# Reshaping a minibinder for a MarR family regulator

The target is a DNA-binding MarR family transcriptional regulator from Alphaproteobacteria: MTVAEWVMLRTLHGRDPMPPSRVAETMRMTRGAITRLAERLIGKGLVVRTADPRDGRAQTLSLTAEGVRLVPVLAALADRNDAEFFGPLSAGQRADLEALLRLLIERGGLSAMPTD

The starting binder has 93 residues: MNEELRRFAVRFLMILLRNYANGDDPKLMADLMRKVLRYLETGDEEALEDAFFAFVKYIDENPDVDISEFETLFLMKFYDVLEEAEERRRRRQ

The predicted pose of the binder on its target:
């Protein structure tokens, strides 16, 4: 299970069947990337593609029963992982970490690097 | 102030920095780190979301990039935290 696969499952969970264009907008991915991702999840039996009854060429994505059952299982694993490994830094320790990260990024020239 | 989201943003910044140091598309990693820093400085949650989804796309398209099981589970939870923050933002409108 990749993070992208999880995000698609989460996006579809508890919602009406969704056109791929809306999934692409939600995930900030291209339509082609969403198509490939959906095919992986269809192959795993977690997602189903259904023709739009108003337009036989249009399709929607939704979760299979297995996909619906899997979402809370993975959510619980992610919650347990968060609780076990990311105990709170103090506010002071977090501020120190943020300052060090900013310094490293700025001194490494990342802030001056062209981004286009 | 959403302190939970800030904690996740700091951890995410550490992941991005490691990937940058490993040579994993350092121009992209630099851009994503700037977006996370913008969030931490100004509260720009959209910048954080942009960085999150861009990184998720990157690691999905580049399976050779070293992401641990612990980091995968972290990113999975981070999405839930981001979605909750978006809901709170929408309710304030």
């Amino acid at each position: 299970m990749t993070v992208a696969e999880w995000v698609m499952l989460r996006t579809l969970h508890g919602r009406d069947p969704m056109p791929p264009s809306r999934v692409a907008e939600t995930m900030r991915m291209t339509r082609g990337a969403i198509t490939r991702l959906a095919e992986r999840l269809i192959g795993k039996g977690l997602v189903v593609r259904t023709a739009d009854p108003r337009d036989g060429r249009a399709q929607t994505l939704s979760l299979t029963a297995e996909g619906v059952r899997l979402v809370p299982v993975l959510a619980a694993l992610a919650d347990r992982n968060d609780a076990e490994f990311f105990g709170p830094l103090s506010a002071g320790q977090r501020a120190d970490l943020e300052a060090l990260l900013r310094l490293l990024i700025e001194r490494g020239g990342l802030s001056a690097m062209p981004t286009d | 102030m959403n302190e939970e989201l800030r904690r996740f943003a700091v951890r995410f910044l550490m992941i991005l920095l490691r990937n940058y140091a490993n040579g994993d598309d350092p121009k992209l990693m630099a851009d994503l780190m700037r977006k996370v820093l913008r969030y931490l400085e100004t509260g720009d949650e959209e910048a954080l979301e942009d960085a999150f989804f861009a990184f998720v796309k990157y690691i999905d398209e580049n399976p050779d990039v070293d992401i641990s099981e612990f980091e995968t589970l972290f990113l999975m939870k981070f999405y839930d935290v981001l979605e909750e923050a978006e809901e709170r933002r929408r309710r304030r409108q």

The site is mostly helical. Binder helices 3 and 4 meet the target's N-terminal region and its L74–F85 stretch, while helices 1 and 2 reach further along, to L110. Each design applies its swaps to the parent sequence, meaning the best one so far. All structures and binding effects here, however plausible, are computed rather than measured.

## 1. E46→A

Predicted affinity after E46→A is essentially unchanged. This helix 3 glutamate only grazes target R28, and alanine makes no lasting contact. Binder E49 and D50 already pair with that arginine, which may make another acid dispensable. The parent stays.

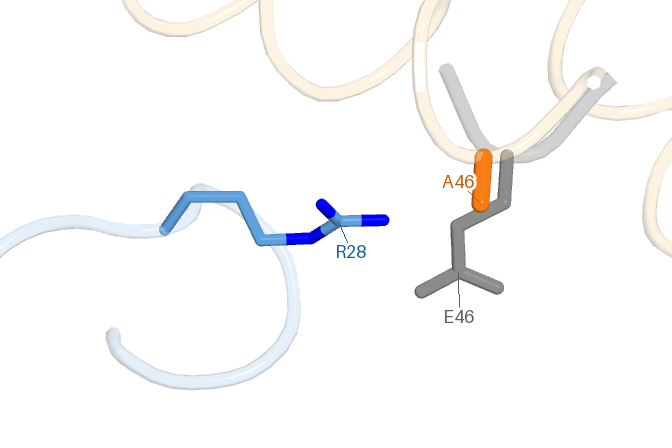
E46→A near target R28, with the old side chain gray, the new one orange and target residues blue. In every panel, a dashed line is a polar contact in that particular model; only those that persist from model to model count as bonds in the text.

## 2. L13→I + E83→Q

With L13→I + E83→Q in place, modelled binding stays level. On helix 1, isoleucine keeps target L101 but loses I105. On helix 4, glutamine gives up a salt bridge to target R15. Both contacts seem expendable, but the pair offers no gain and is dropped.

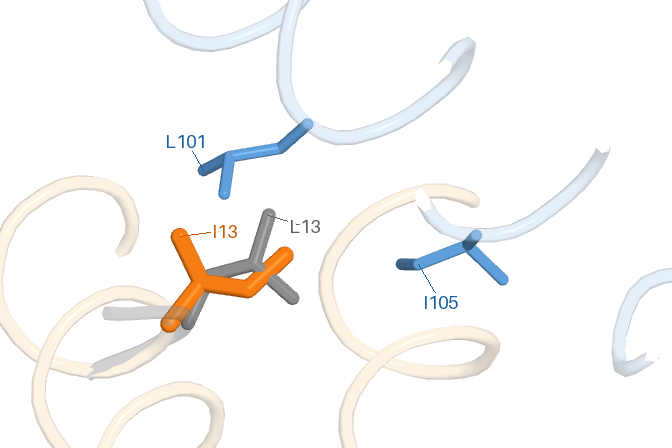
L13→I beside target L101 and I105.

## 3. F52→I

Compared with the parent sequence, F52→I produces much looser predicted binding. The helix 3 phenylalanine rests against target V7, which isoleucine fails to hold. Hydrogen bonds from binder D60 and Y79 to target T2 and T11 also vanish, suggesting that the ring helps seat its surroundings. The swap is discarded.

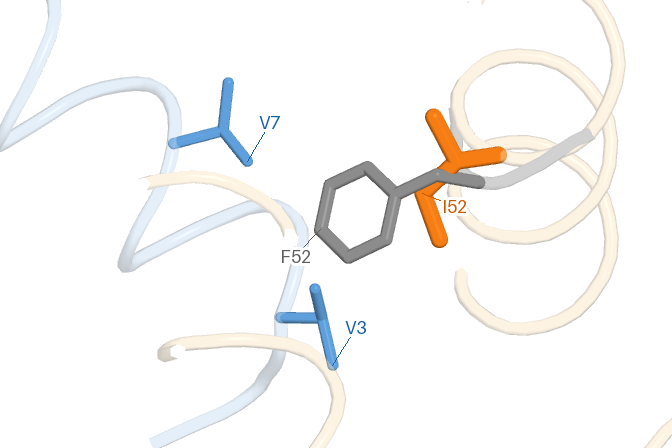
F52→I with target V3 and V7.

## 4. L73→E

L73→E is expected to make the binder bind worse, so the parent stands. Leucine on helix 4 lies against target L77, A78 and N81, whereas glutamate retains only N81. A carboxylate is probably a poor partner for the nonpolar part of this patch.

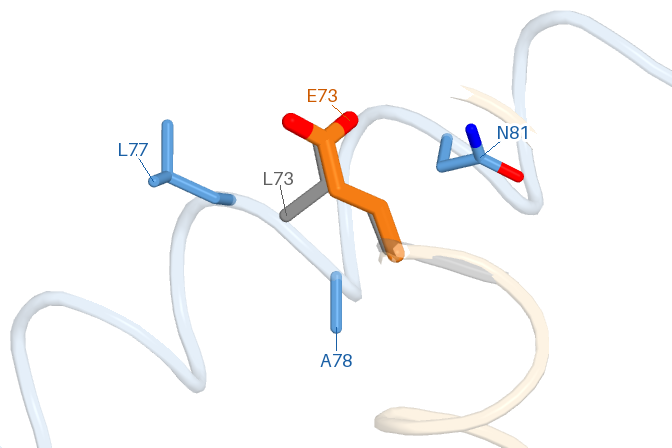
L73→E with target L77, A78 and N81.

## 5. V56→D + E83→Q

After V56→D + E83→Q, predicted affinity is reduced, and neither swap is kept. Aspartate on helix 3 preserves valine's contacts with target V3 and A4 and adds a hydrogen bond to the A4 backbone. However, binder D60 loses its bond to target T2, and Q83 leaves target R15. Since E83→Q was tolerated in design 2, suspicion falls on placing a charge among nonpolar residues, though this pair cannot prove it.

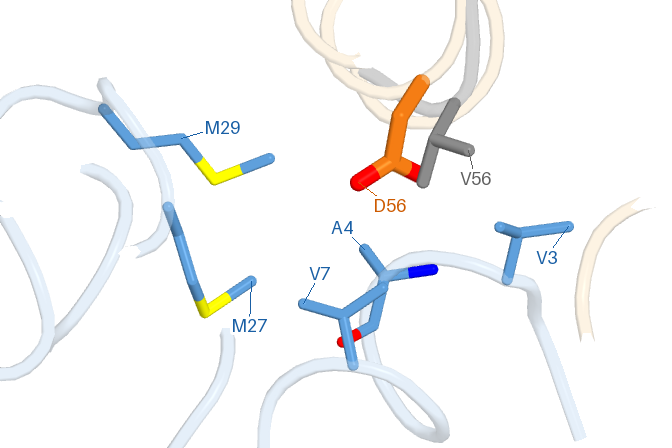
V56→D among target V3, A4, V7, M27 and M29.

## 6. F74→D

With F74→D in place, computed binding rises. The helix 4 phenylalanine only brushes target N81 and F86, while aspartate hydrogen-bonds to N81. Trading an underused ring for a polar partner plausibly outweighs the contacts lost elsewhere, including binder F70's backbone bond to N81. This becomes the parent sequence.

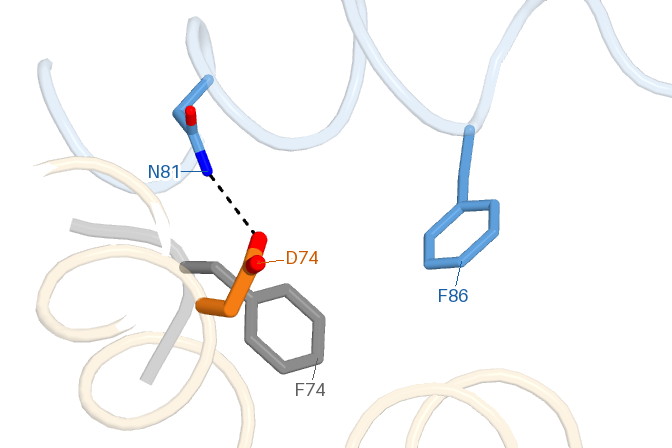
F74→D beside target N81 and F86.

## 7. L73→M

L73→M produces looser modelled binding than the new parent and is set aside. Methionine retains target L77 and N81 but misses A78, as glutamate did. Being hydrophobic is apparently insufficient: leucine's branched shape may fit better.

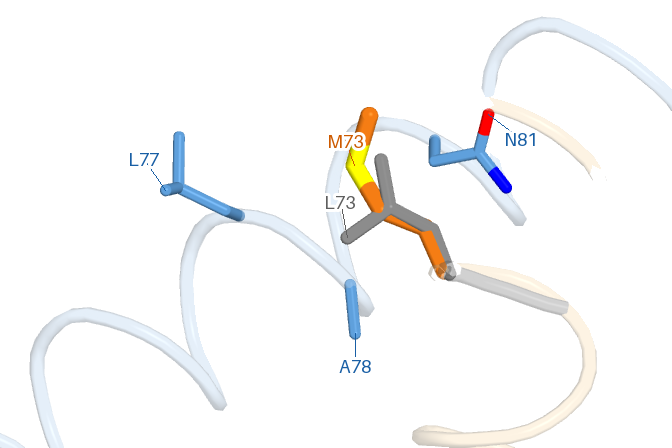
L73→M with target L77, A78 and N81.

## 8. V10→I + E41→P

V10→I + E41→P makes the binder bind worse in the prediction, so both are dropped. Isoleucine on helix 1 touches target L97 and E98 just as valine does. Proline removes the salt bridge to target R102 and could strain helix 2, but its share of the loss is not isolated.

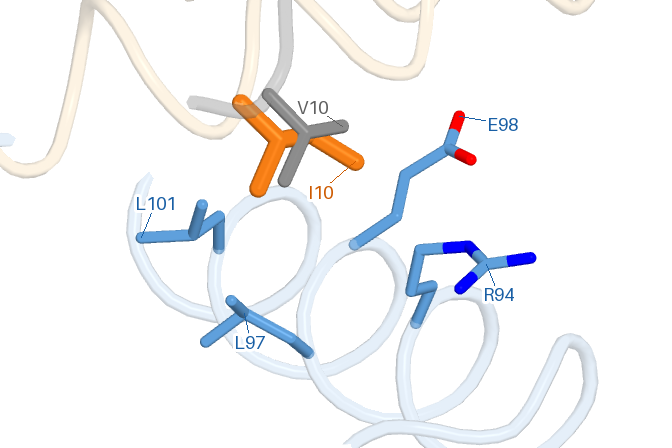
V10→I near target R94, L97, E98 and L101.

## 9. D64→S

Expected affinity after D64→S is about the same. Neither side chain at this loop position engages the target consistently, which fits the neutral result. The parent keeps D64.

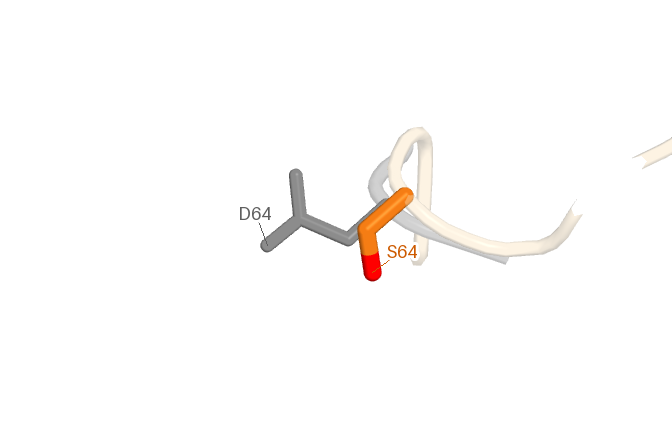
D64→S, with no target residue close enough to draw.

## 10. E41→Q + E46→R

With E41→Q + E46→R in place, predicted binding falls. Glutamine cannot form glutamate's salt bridge to target R102, and the new arginine brings positive charge close to target R28. Lost attraction, added repulsion or both could be responsible. Neither swap carries forward.

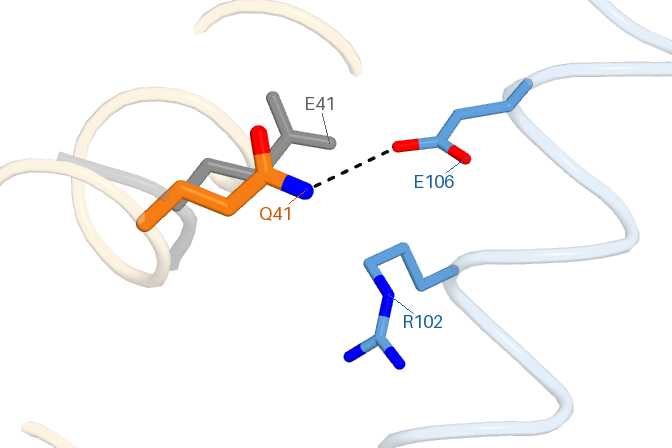
E41→Q near target R102 and E106.

## 11. K57→V + D60→I

Against the parent, K57→V + D60→I produces looser computed binding and is rejected. Binder position 57 only skims target M29 either way. Further along helix 3, isoleucine touches target A4 and M29 but forfeits aspartate's hydrogen bond to T2 and salt bridge to R40. Those polar losses are a likely cause, although the swaps are not separated.

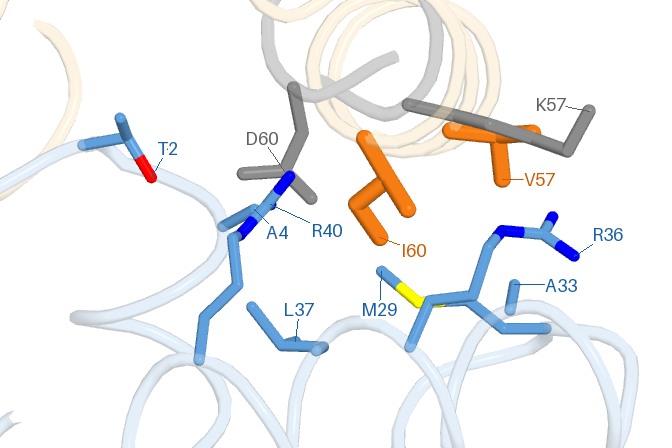
D60→I + K57→V near target T2, A4, M29 and R40.

## 12. V56→N

V56→N is predicted to make the binder bind much worse. Asparagine loses valine's hold on target V3 and A4, the binder shifts, and hydrogen bonds to target T2 and T11 disappear. Together with design 5, this suggests that the position needs a compact nonpolar side chain. Valine stays.

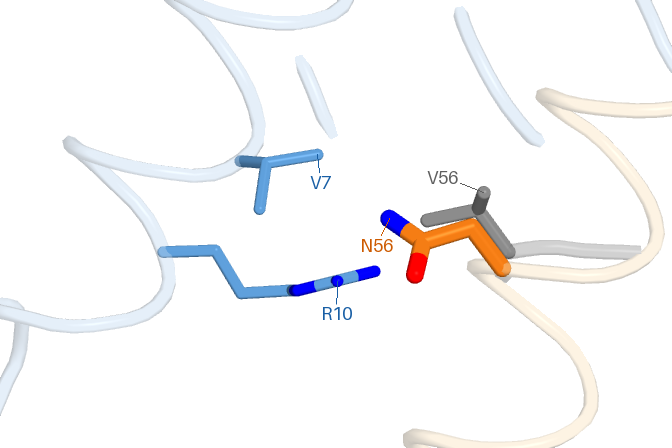
V56→N near target V7 and R10, with the old binder laid onto the new pose.

## 13. Y79→D

Predicted affinity after Y79→D is sharply reduced, and the swap is abandoned. The helix 4 tyrosine lies against target V7 and R10 and hydrogen-bonds to T11. The variant cannot be placed reliably, so its contacts are unknown, but a short aspartate is unlikely to replace both ring and hydroxyl.

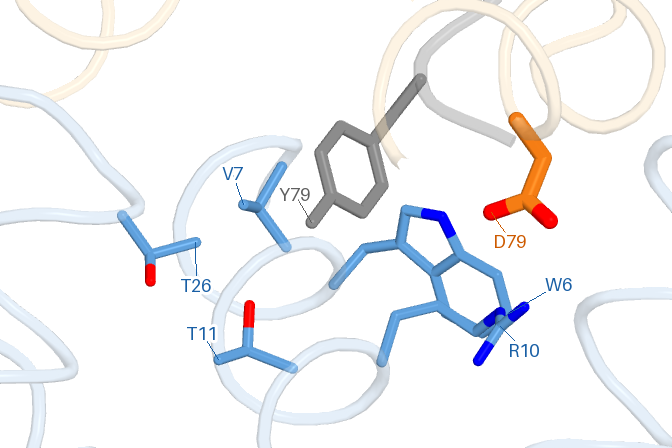
Y79→D near target W6, V7, R10, T11 and T26, with the variant laid onto the earlier design's pose.

## 14. L13→F

With L13→F in place, modelled binding falls steeply. Phenylalanine touches target L101 as well as the I105 that leucine holds, yet binder M33 loses I105 and binder R7 leaves target R94. The contacts do not fully explain the drop. Since isoleucine was tolerated, the larger ring may crowd its neighbors. Leucine remains.

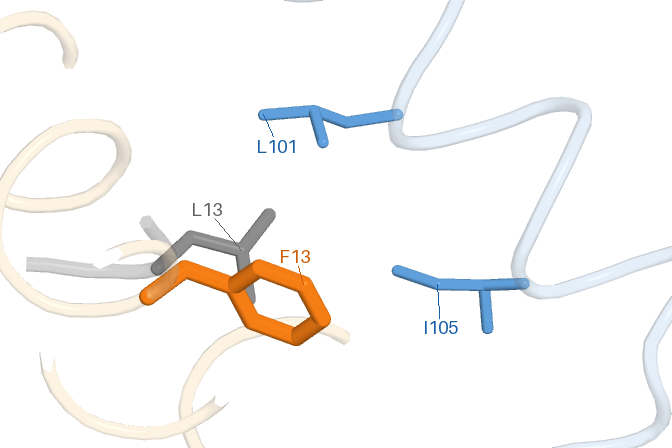
L13→F beside target L101 and I105.

## 15. L73→K

L73→K produces looser predicted binding than the parent, which is retained. Lysine keeps only target N81, and binder D74 loses its hydrogen bond there. Acidic, basic and unbranched nonpolar replacements all miss target A78, pointing to leucine's fit as the important feature.

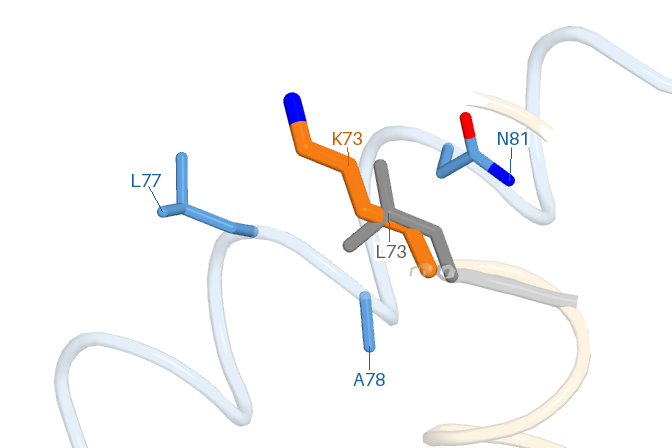
L73→K with target L77, A78 and N81.

## 16. E49→F + F52→H

E49→F + F52→H is expected to make the binder bind far worse, and no dependable arrangement emerges. The pair removes a helix 3 acid that bridges to target R28 and puts a more polar ring where phenylalanine meets target V7. Either could matter, and both are discarded.

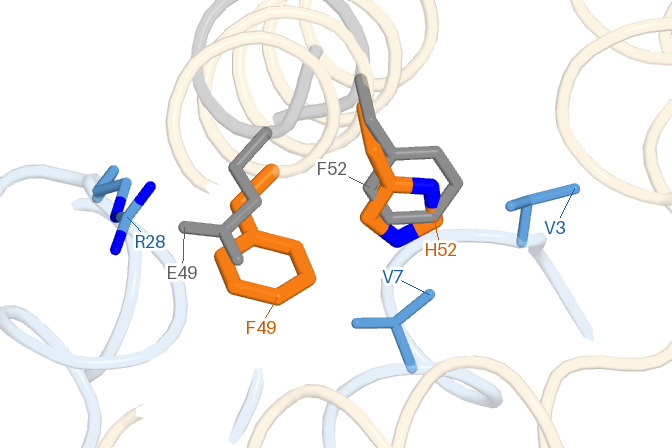
F52→H + E49→F near target V3, V7 and R28.

## 17. F52→S

Computed affinity after F52→S is reduced, so phenylalanine stays. As with isoleucine, contact with target V7 and binder D60's bond to target T2 are lost. The contacts do not explain why serine costs less than isoleucine did in the earlier parent.

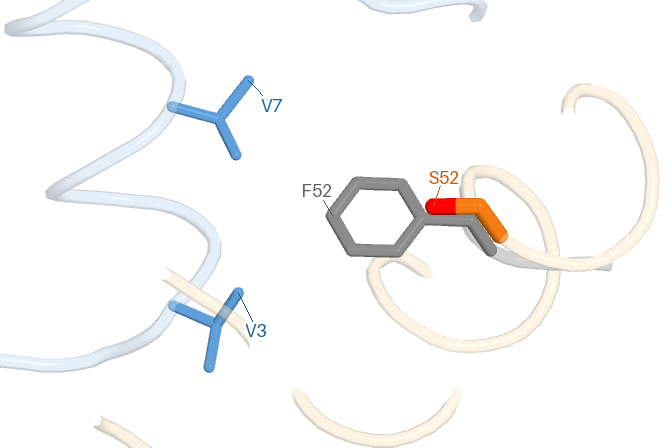
F52→S with target V3 and V7.

## 18. Y39→F + F70→S

With Y39→F + F70→S in place, predicted binding rises. Binder position 39, on helix 2, stays clear of the target. On helix 4, serine replaces a ring that only grazes target N81 and bonds to that residue through both backbone and side chain. This is a plausible source of the gain, though Y39→F may contribute indirectly. Both enter the parent sequence.

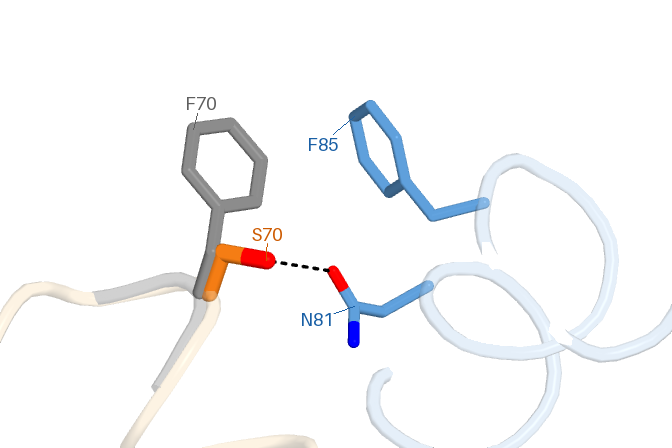
F70→S beside target N81 and F85.

## 19. R7→P + D60→N

Compared with the parent, R7→P + D60→N produces much looser modelled binding and is dropped. Proline removes a salt bridge to target D82 and may distort helix 1. Asparagine trades the salt bridge to target R40 for a hydrogen bond and loses target T2. The damage cannot be assigned to either swap alone.

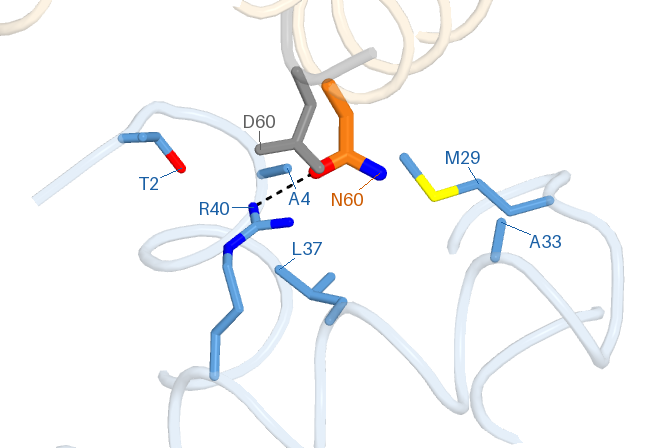
D60→N near target T2, A4, M29 and R40.

## The resulting binder

Design 18 is the best overall. It carries Y39→F + F70→S + F74→D and is predicted to bind far better than the start, with a confidently modelled interface.

Its sequence is: MNEELRRFAVRFLMILLRNYANGDDPKLMADLMRKVLRFLETGDEEALEDAFFAFVKYIDENPDVDISESETLDLMKFYDVLEEAEERRRRRQ

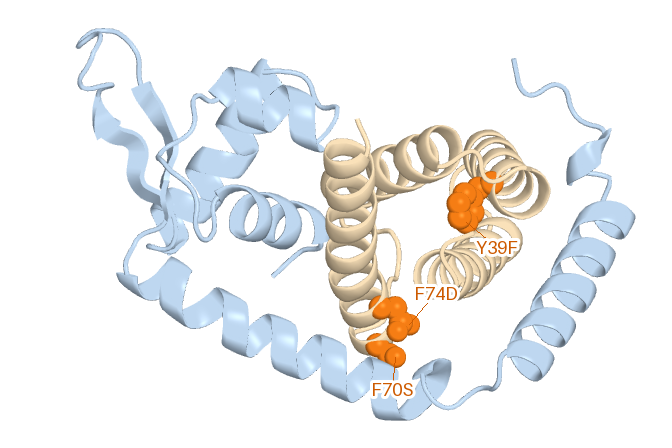
The final complex, with the target pale blue, the binder pale orange and side chains that differ from the start as orange spheres.

## What this target wants

The predictions favor closely fitted hydrophobic residues around target V3, A4 and V7: compact V56 and aromatic F52 and Y79 on the binder, the last also bonding to target T11. Binder L73 suits target L77 and A78, while position 13 favors a medium aliphatic side chain near target L101 and I105.

At target N81, they favor small hydrogen-bonding partners: binder D74 and probably S70. On evidence from paired swaps only, they also favor keeping binder acids E41, E49 and D60, which meet target R102, R28 and R40 respectively in the starting complex, and binder R7 opposite target D82. Binder positions 46, 64 and 83 look more tolerant.

The changes to avoid, by these predictions, are polar residues at binder positions 56 and 73, loss of the rings at 52 and 79, extra bulk at 13 and, less certainly, helical prolines or positive charge beside target R28.